The target was a cupin type-2 domain-containing protein from Candidatus Bathyarchaeota.

Target sequence: MSVEILKLDDVEPRVVMGGPIKIMFTPETVNAKHLRFSVGYFDPGQGLAAHIHPESEEVYYVIGGSGTVYVGEKRKPTRVEADTAIYIPPGTVHGVENTGSEKLIVAFFVAPGKEKSVVA

Starting minibinder sequence: MDEQLEQHLGVLRLFLRRAKSREELREIFAYQYRDYLKFNKAENFTPEQLEKARSSFRAVAAEVDRELFGGQ

Structure prediction before any mutation:
Amino acid sequence: MSVEILKLDDVEPRVVMGGPIKIMFTPETVNAKHLRFSVGYFDPGQGLAAHIHPESEEVYYVIGGSGTVYVGEKRKPTRVEADTAIYIPPGTVHGVENTGSEKLIVAFFVAPGKEKSVVA
Amino acid sequence: MDEQLEQHLGVLRLFLRRAKSREELREIFAYQYRDYLKFNKAENFTPEQLEKARSSFRAVAAEVDRELFGGQ
Repeated sequence: MSVEILKLDDVEPRVVMGGPIKIMFTPETVNAKHLRFSVGYFDPGQGLAAHIHPESEEVYYVIGGSGTVYVGEKRKPTRVEADTAIYIPPGTVHGVENTGSEKLIVAFFVAPGKEKSVVA
Repeated sequence: MDEQLEQHLGVLRLFLRRAKSREELREIFAYQYRDYLKFNKAENFTPEQLEKARSSFRAVAAEVDRELFGGQ
């Protein structure tokens, strides 16, 4: 196991649940033992369709911009802005959308990281 | 495109199985299908891509409907 340093600009995004995600540190990329870390970089109207992590907890940290996180079976909207953290318990339906006018940048932390979303 | 469709269909199946009634099943379907079309920029789909998405989503919904509410 070694220290891994990765600049966001060096990561090519892939599409996850409809949105561009820069996958940074995972069990697959760095043999991470406990977590998964990614960054979403969403233009207005982009986001992630609702999904769940049956056994993993997730934290969103909004690095920049603003948007809406949708939570639960009813997709309750919650407005979020930069420097806001959102804790998502295991098995909680959640999605995110850039409902603002600037780029929305969100860091995603998932633990345990070996559990992918049920479909992703 | 097929990878995205498969990803969304997997989530759709999981969510539909949580439905307590046919009404809830239809509500879940509508949310998931709308989100799929929106976030995958369906305005740019070919007619073939759109038909594949529609038929695939409907097939999963029919499968789960039969599983949860079909039969006696």

Every structure and outcome described here was computed, and none was measured.

The first variant was H8Y+F39W. The binder's H8 had rested against target M17, while its F39 had nestled among target G18, Q46, G47, L48, A49 and E97. Predicted binding was far weaker, so the starting sequence remained the working design. The variant could not be placed reliably on the target. The larger rings may have crowded the interface, but neither mutation could be blamed alone.

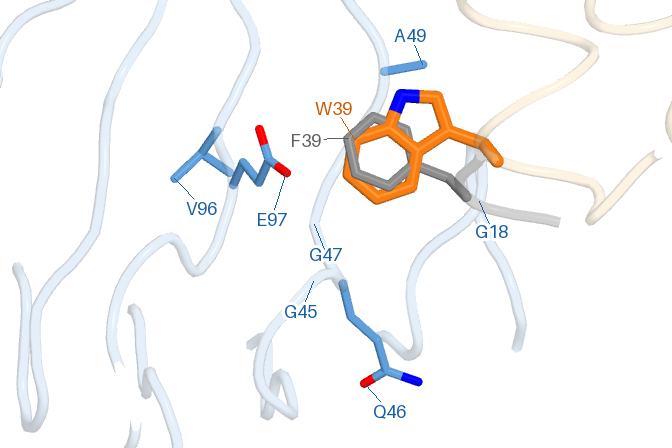
F39W beside target G18, Q46, A49 and E97, with the old side chain gray, the new one orange and target residues blue. The close-ups each come from a single predicted structure, whose polar contacts are dashed; the text counts only contacts that most of the models share.

Q32E+K38R altered a glutamine that had hydrogen-bonded to target R75 and a lysine that had formed a salt bridge with target E97. Computed binding went down, and the pair was dropped. E32 and R38 made salt bridges with those same partners, but binder D35 lost its contact with target A49. Pairing opposite charges evidently did not guarantee a better fit.

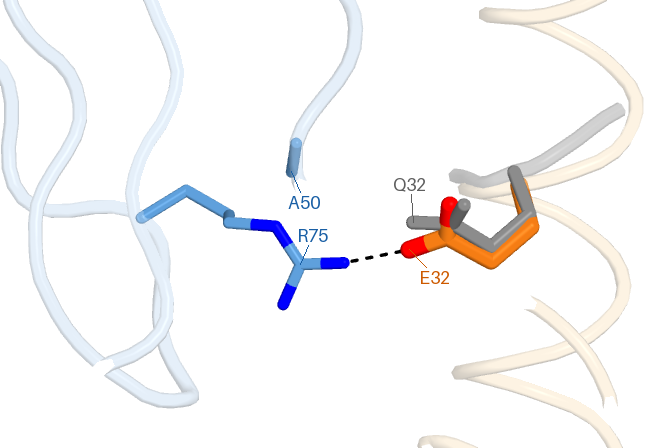
Q32E with target A50 and R75.

F15L+R17E changed the binder's first helix, where F15 had lain against target A50, H51, I52 and V93, and R17 had made no lasting contact. This variant was predicted to bind more tightly and became the working design. L15 kept the contacts with target I52 and V93, while E17 had no regular partner. Leucine may have fitted this aliphatic patch more easily, or the charge reversal may have helped from a distance; their effects were not separated.

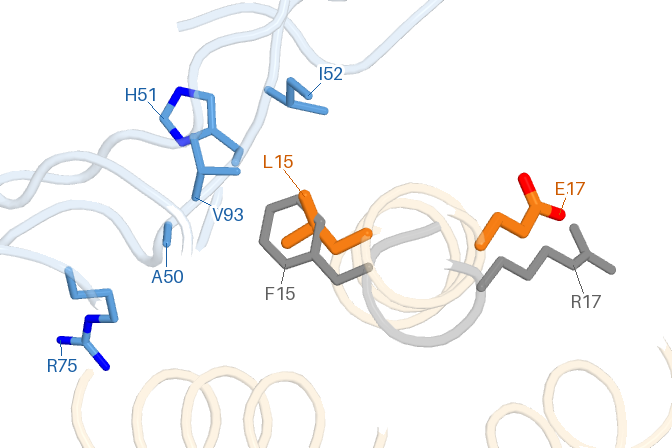
F15L+R17E with target A50, H51, I52, R75 and V93.

In this working design, binder Q32 hydrogen-bonded to the backbone of target A50, and the next mutation was Q32P. It was computed to be unfavorable and was not kept. P32 only grazed target R75. Proline has no side-chain hydrogen-bond donor, and it may also have strained the binder's second helix.

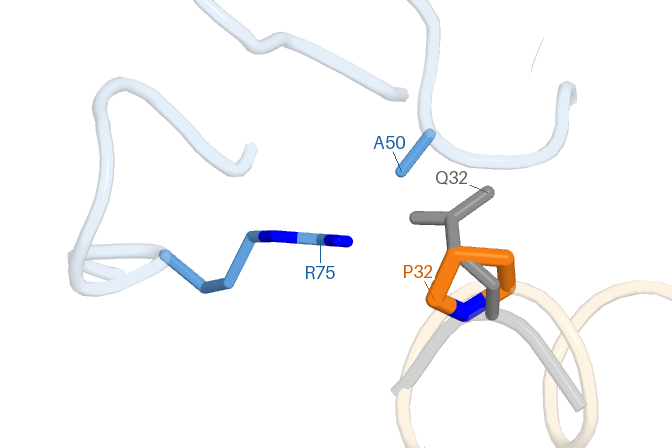
Q32P near target A50 and R75.

L14E put an acidic side chain in place of a leucine that had leaned on target I52. The mutation was predicted to stabilize the complex, and it joined F15L+R17E in the working design. E14 still lay against I52, presumably through its methylene groups, while binder D35 lost a hydrogen bond to the backbone of target A50. These contacts did not explain the gain.

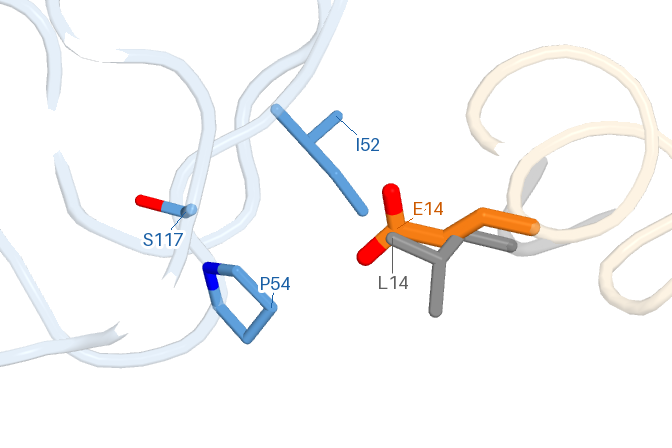
L14E with target I52, P54 and S117.

E14K+Y31W reversed the charge beside target I52 and enlarged a tyrosine that had touched target R75 and hydrogen-bonded to the backbone of target K74. Predicted binding was weaker, and neither mutation was retained. K14 merely brushed target S117, and W31 stayed against R75 without the hydrogen bond. Binder L15 and K38 gained contacts, but Q4 and R18 lost bonds to the backbones of target G18 and G91. Either mutation could have been responsible.

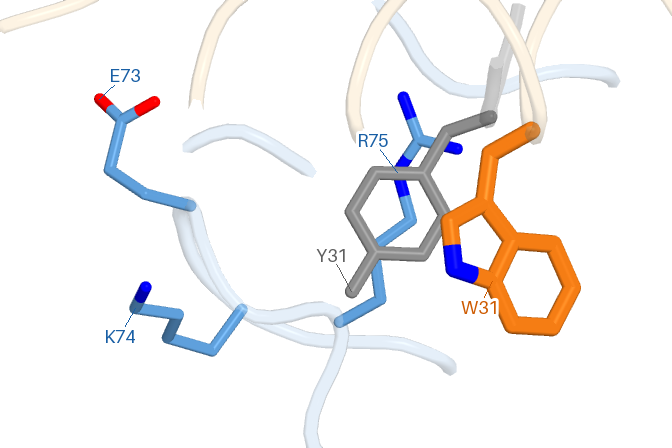
Y31W beside target E73, K74 and R75.

R18S shortened an arginine that had lain along target I52, formed a salt bridge with target E73 and hydrogen-bonded to the backbone of target G91. Computed binding went down sharply, so R18 stayed. Serine made no persistent contact, probably because it was too short to reach this surface.

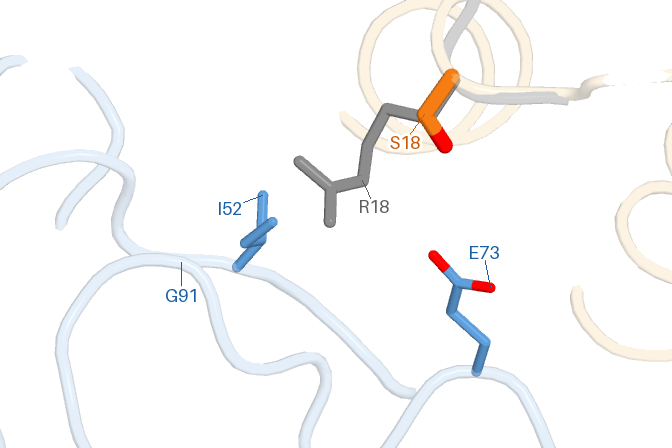
R18S with target I52, E73 and G91.

R18L replaced the same arginine, the partner of target I52, E73 and G91, with a hydrophobic residue. Predicted binding was essentially unchanged, and the working design kept R18. Leucine made only glancing contacts with target I52, E73 and V93. The salt bridge therefore appeared dispensable. Nonpolar bulk, which serine lacked, may have compensated, although such light contacts did not fully explain the result.

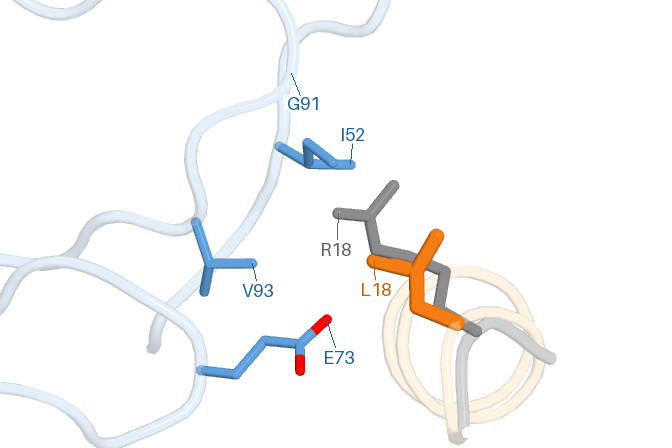
R18L among target I52, E73, G91 and V93.

F39I put a β-branched side chain where the aromatic ring had met target G18, Q46 through A49, and E97. The variant was predicted to bind much more weakly and was discarded. I39 reached only G18 and A49 of that group. Binder Q7, H8 and D35 also lost interactions with target M17, G18 and A49, respectively, suggesting that the ring had helped seat both helices.

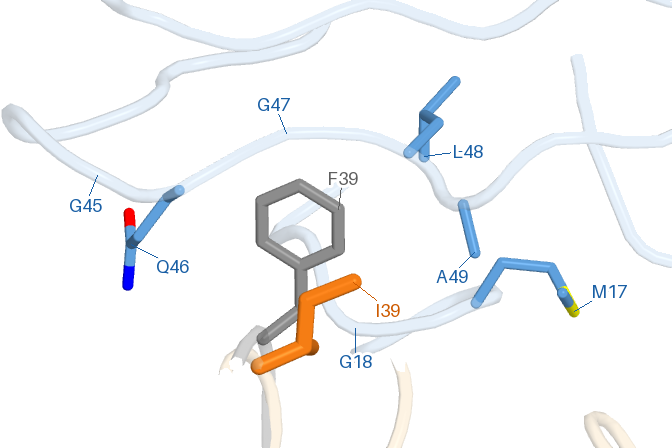
F39I with target M17, G18 and G45 through A49.

H8F exchanged a histidine that had touched target M17 and hydrogen-bonded to the backbone of target G18. It was predicted to destabilize the complex, and H8 was retained. F8 contacted target M17, G18 and A49, and binder Q7 gained a contact with target V16. However, the bond to G18 disappeared, as did that between binder R18 and target G91. The added packing apparently did not repay the lost polar interactions.

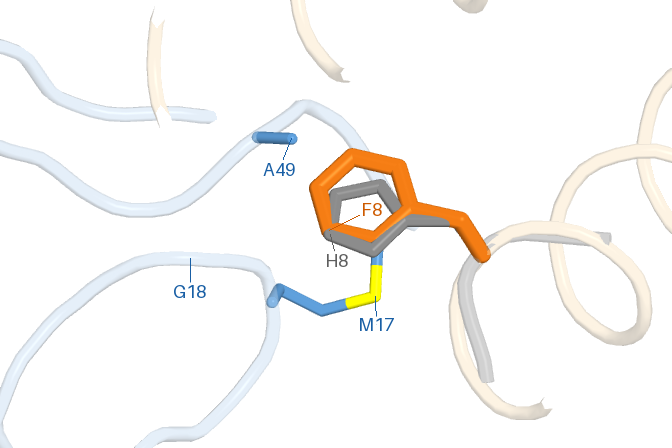
H8F beside target M17, G18 and A49.

F39L returned to the ring that had spanned target G18, Q46 through A49, and E97. Computed binding went down, leaving the working design as it was. Leucine preserved those contacts except for E97, while binder R18 lost its bond to target G91. The penalty was milder than with isoleucine, plausibly because leucine branches farther from the backbone and filled more of the ring's space.

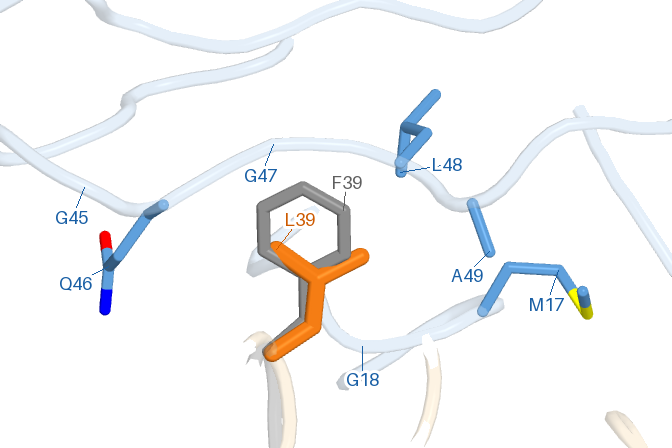
F39L with target M17, G18 and G45 through A49.

R18E reversed the charge of the side chain that had engaged target I52, E73 and G91. The mutation was computed to be highly unfavorable and was set aside. No dependable binding arrangement emerged. Repulsion from target E73 was a likely cause, given that neutral leucine had been tolerated here.

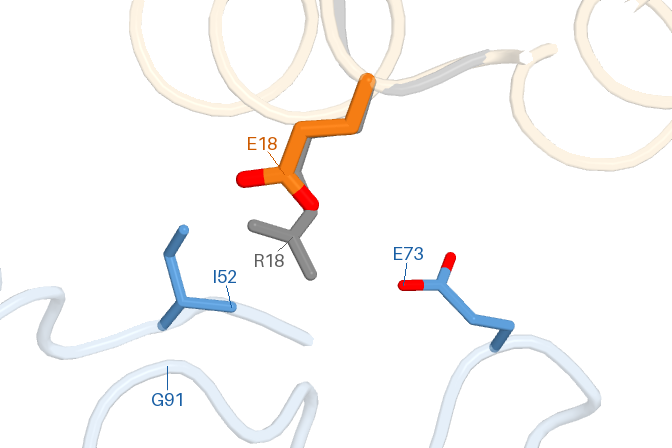
R18E, laid onto the working design's pose, with target I52, E73 and G91.

E14I+Q32R changed the glutamate against target I52 and the glutamine that had hydrogen-bonded to both target R75 and the backbone of target A50. Predicted binding was far weaker, and the pair was rejected. I14 hardly reached I52, while R32 bonded to and rested on A50 but lost R75. Other binder residues also gained contacts with A50, yet Q4 and H8 lost their hydrogen bonds to the target backbone at V15 and G18. An arginine near the positive R75 may have shifted the binder, though its effect was not isolated.

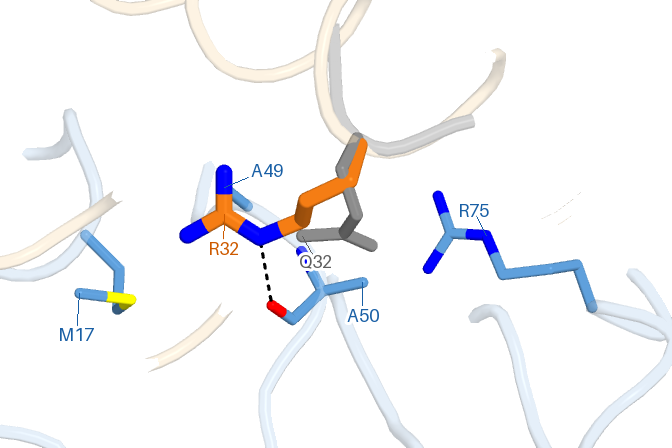
Q32R with target M17, A49, A50 and R75.

Q7A+Q32D shortened two binder glutamines. Q7 had lain against target M17 and bonded to its backbone, and Q32 had linked target A50 and R75. Together they were predicted to destabilize the complex severely, so both glutamines stayed. A7 scarcely met M17, D32 formed a salt bridge with R75 but lost A50, and binder H8 lost its bond to target G18. The missing backbone hydrogen bonds probably outweighed the new charge pair.

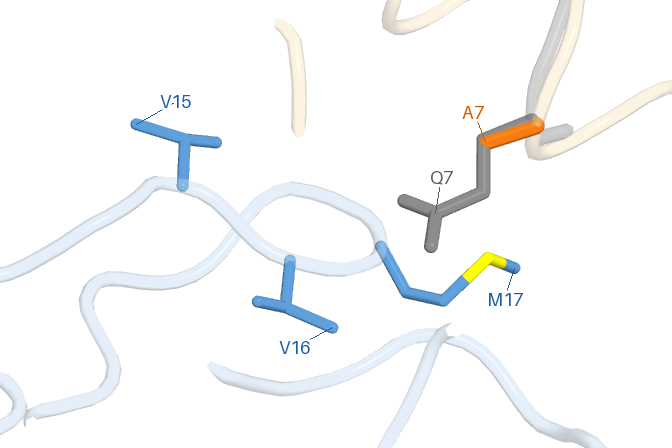
Q7A beside target V15, V16 and M17.

E14N+E27D trimmed the glutamate on target I52 and another that had formed a salt bridge with target K74. This variant was predicted to bind more weakly and was not carried forward. Each new side chain only skimmed its former partner, and binder R18 lost its bond to target G91. Insufficient reach at either position could have accounted for the result.

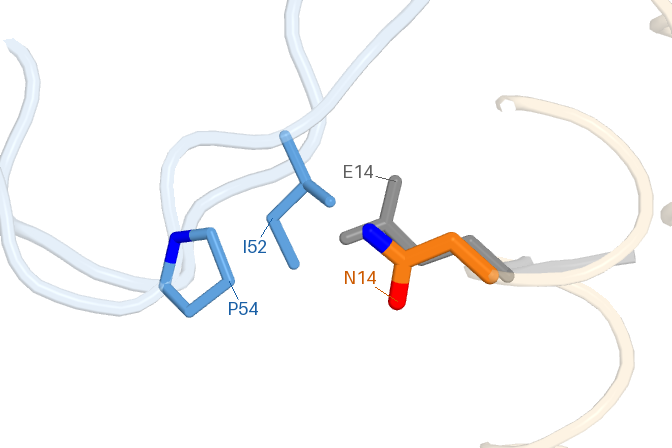
E14N with target I52 and P54.

Q32T+D35Q replaced the glutamine bonded to target A50 and R75, along with the aspartate resting on target A49. Computed binding went down steeply, and the pair was not adopted. T32 had no consistent contact, whereas Q35 kept A49 and bonded to the backbone of A50. Binder E3 and Y31 gained interactions with target R14 and A50, but Q7 lost its packing against target M17 and H8 its bond to target G18. Reaching A50 from position 35 seemingly could not replace the original arrangement.

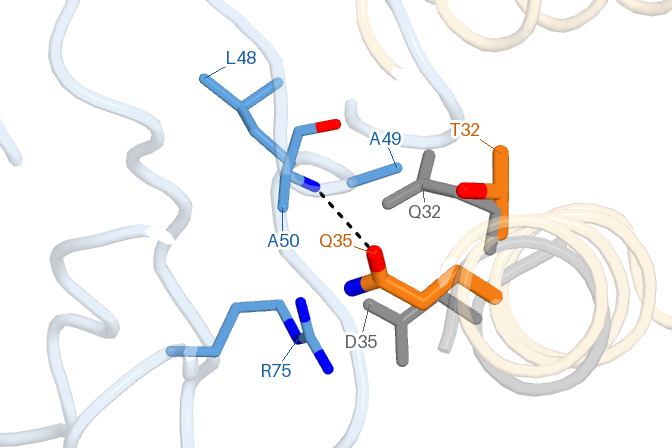
Q32T+D35Q with target L48, A49, A50 and R75.

The best design overall carried L14E+F15L+R17E. Its predicted binding was far stronger than that of the starting sequence, and its interface was modelled with confidence.

Final sequence: MDEQLEQHLGVLRELLERAKSREELREIFAYQYRDYLKFNKAENFTPEQLEKARSSFRAVAAEVDRELFGGQ

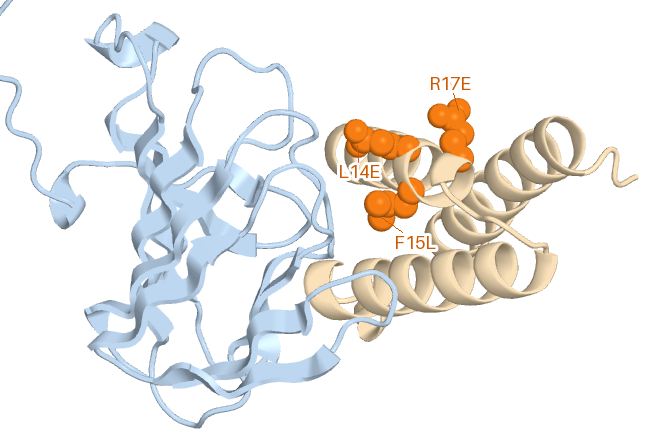
The whole final complex, with the target pale blue, the binder pale orange and the side chains of L14E+F15L+R17E as orange spheres.

Against this target, the predictions favored a binder that combined hydrogen bonds to the target's backbone with closely fitted packing. On the binder's first helix, polar Q4, Q7 and H8 bonded to the backbone of target V15, M17 and G18, with binder V11 lying against target M17 and H51. Around target I52, the preferred binder residues were glutamate at 14 and leucine at 15, the latter tested only together with E17. Binder position 18 accepted arginine or leucine, but not small serine or acidic glutamate.

On the second helix, the predictions favored phenylalanine at 39, spread across target G18, Q46 through A49, and E97. They also favored glutamine at 32, able to bond to both target A50 and R75; every variant that replaced it fared worse, although only proline was tried alone. Binder E27 and K38 supplied salt bridges to target K74 and E97, while Y31 and D35 rested on target R75 and A49, but their individual contributions were not isolated. The changes to avoid were aliphatic replacements for F39, larger rings in place of H8, proline at 32, and combinations that shortened polar side chains or gave up backbone hydrogen bonds for extra contacts elsewhere.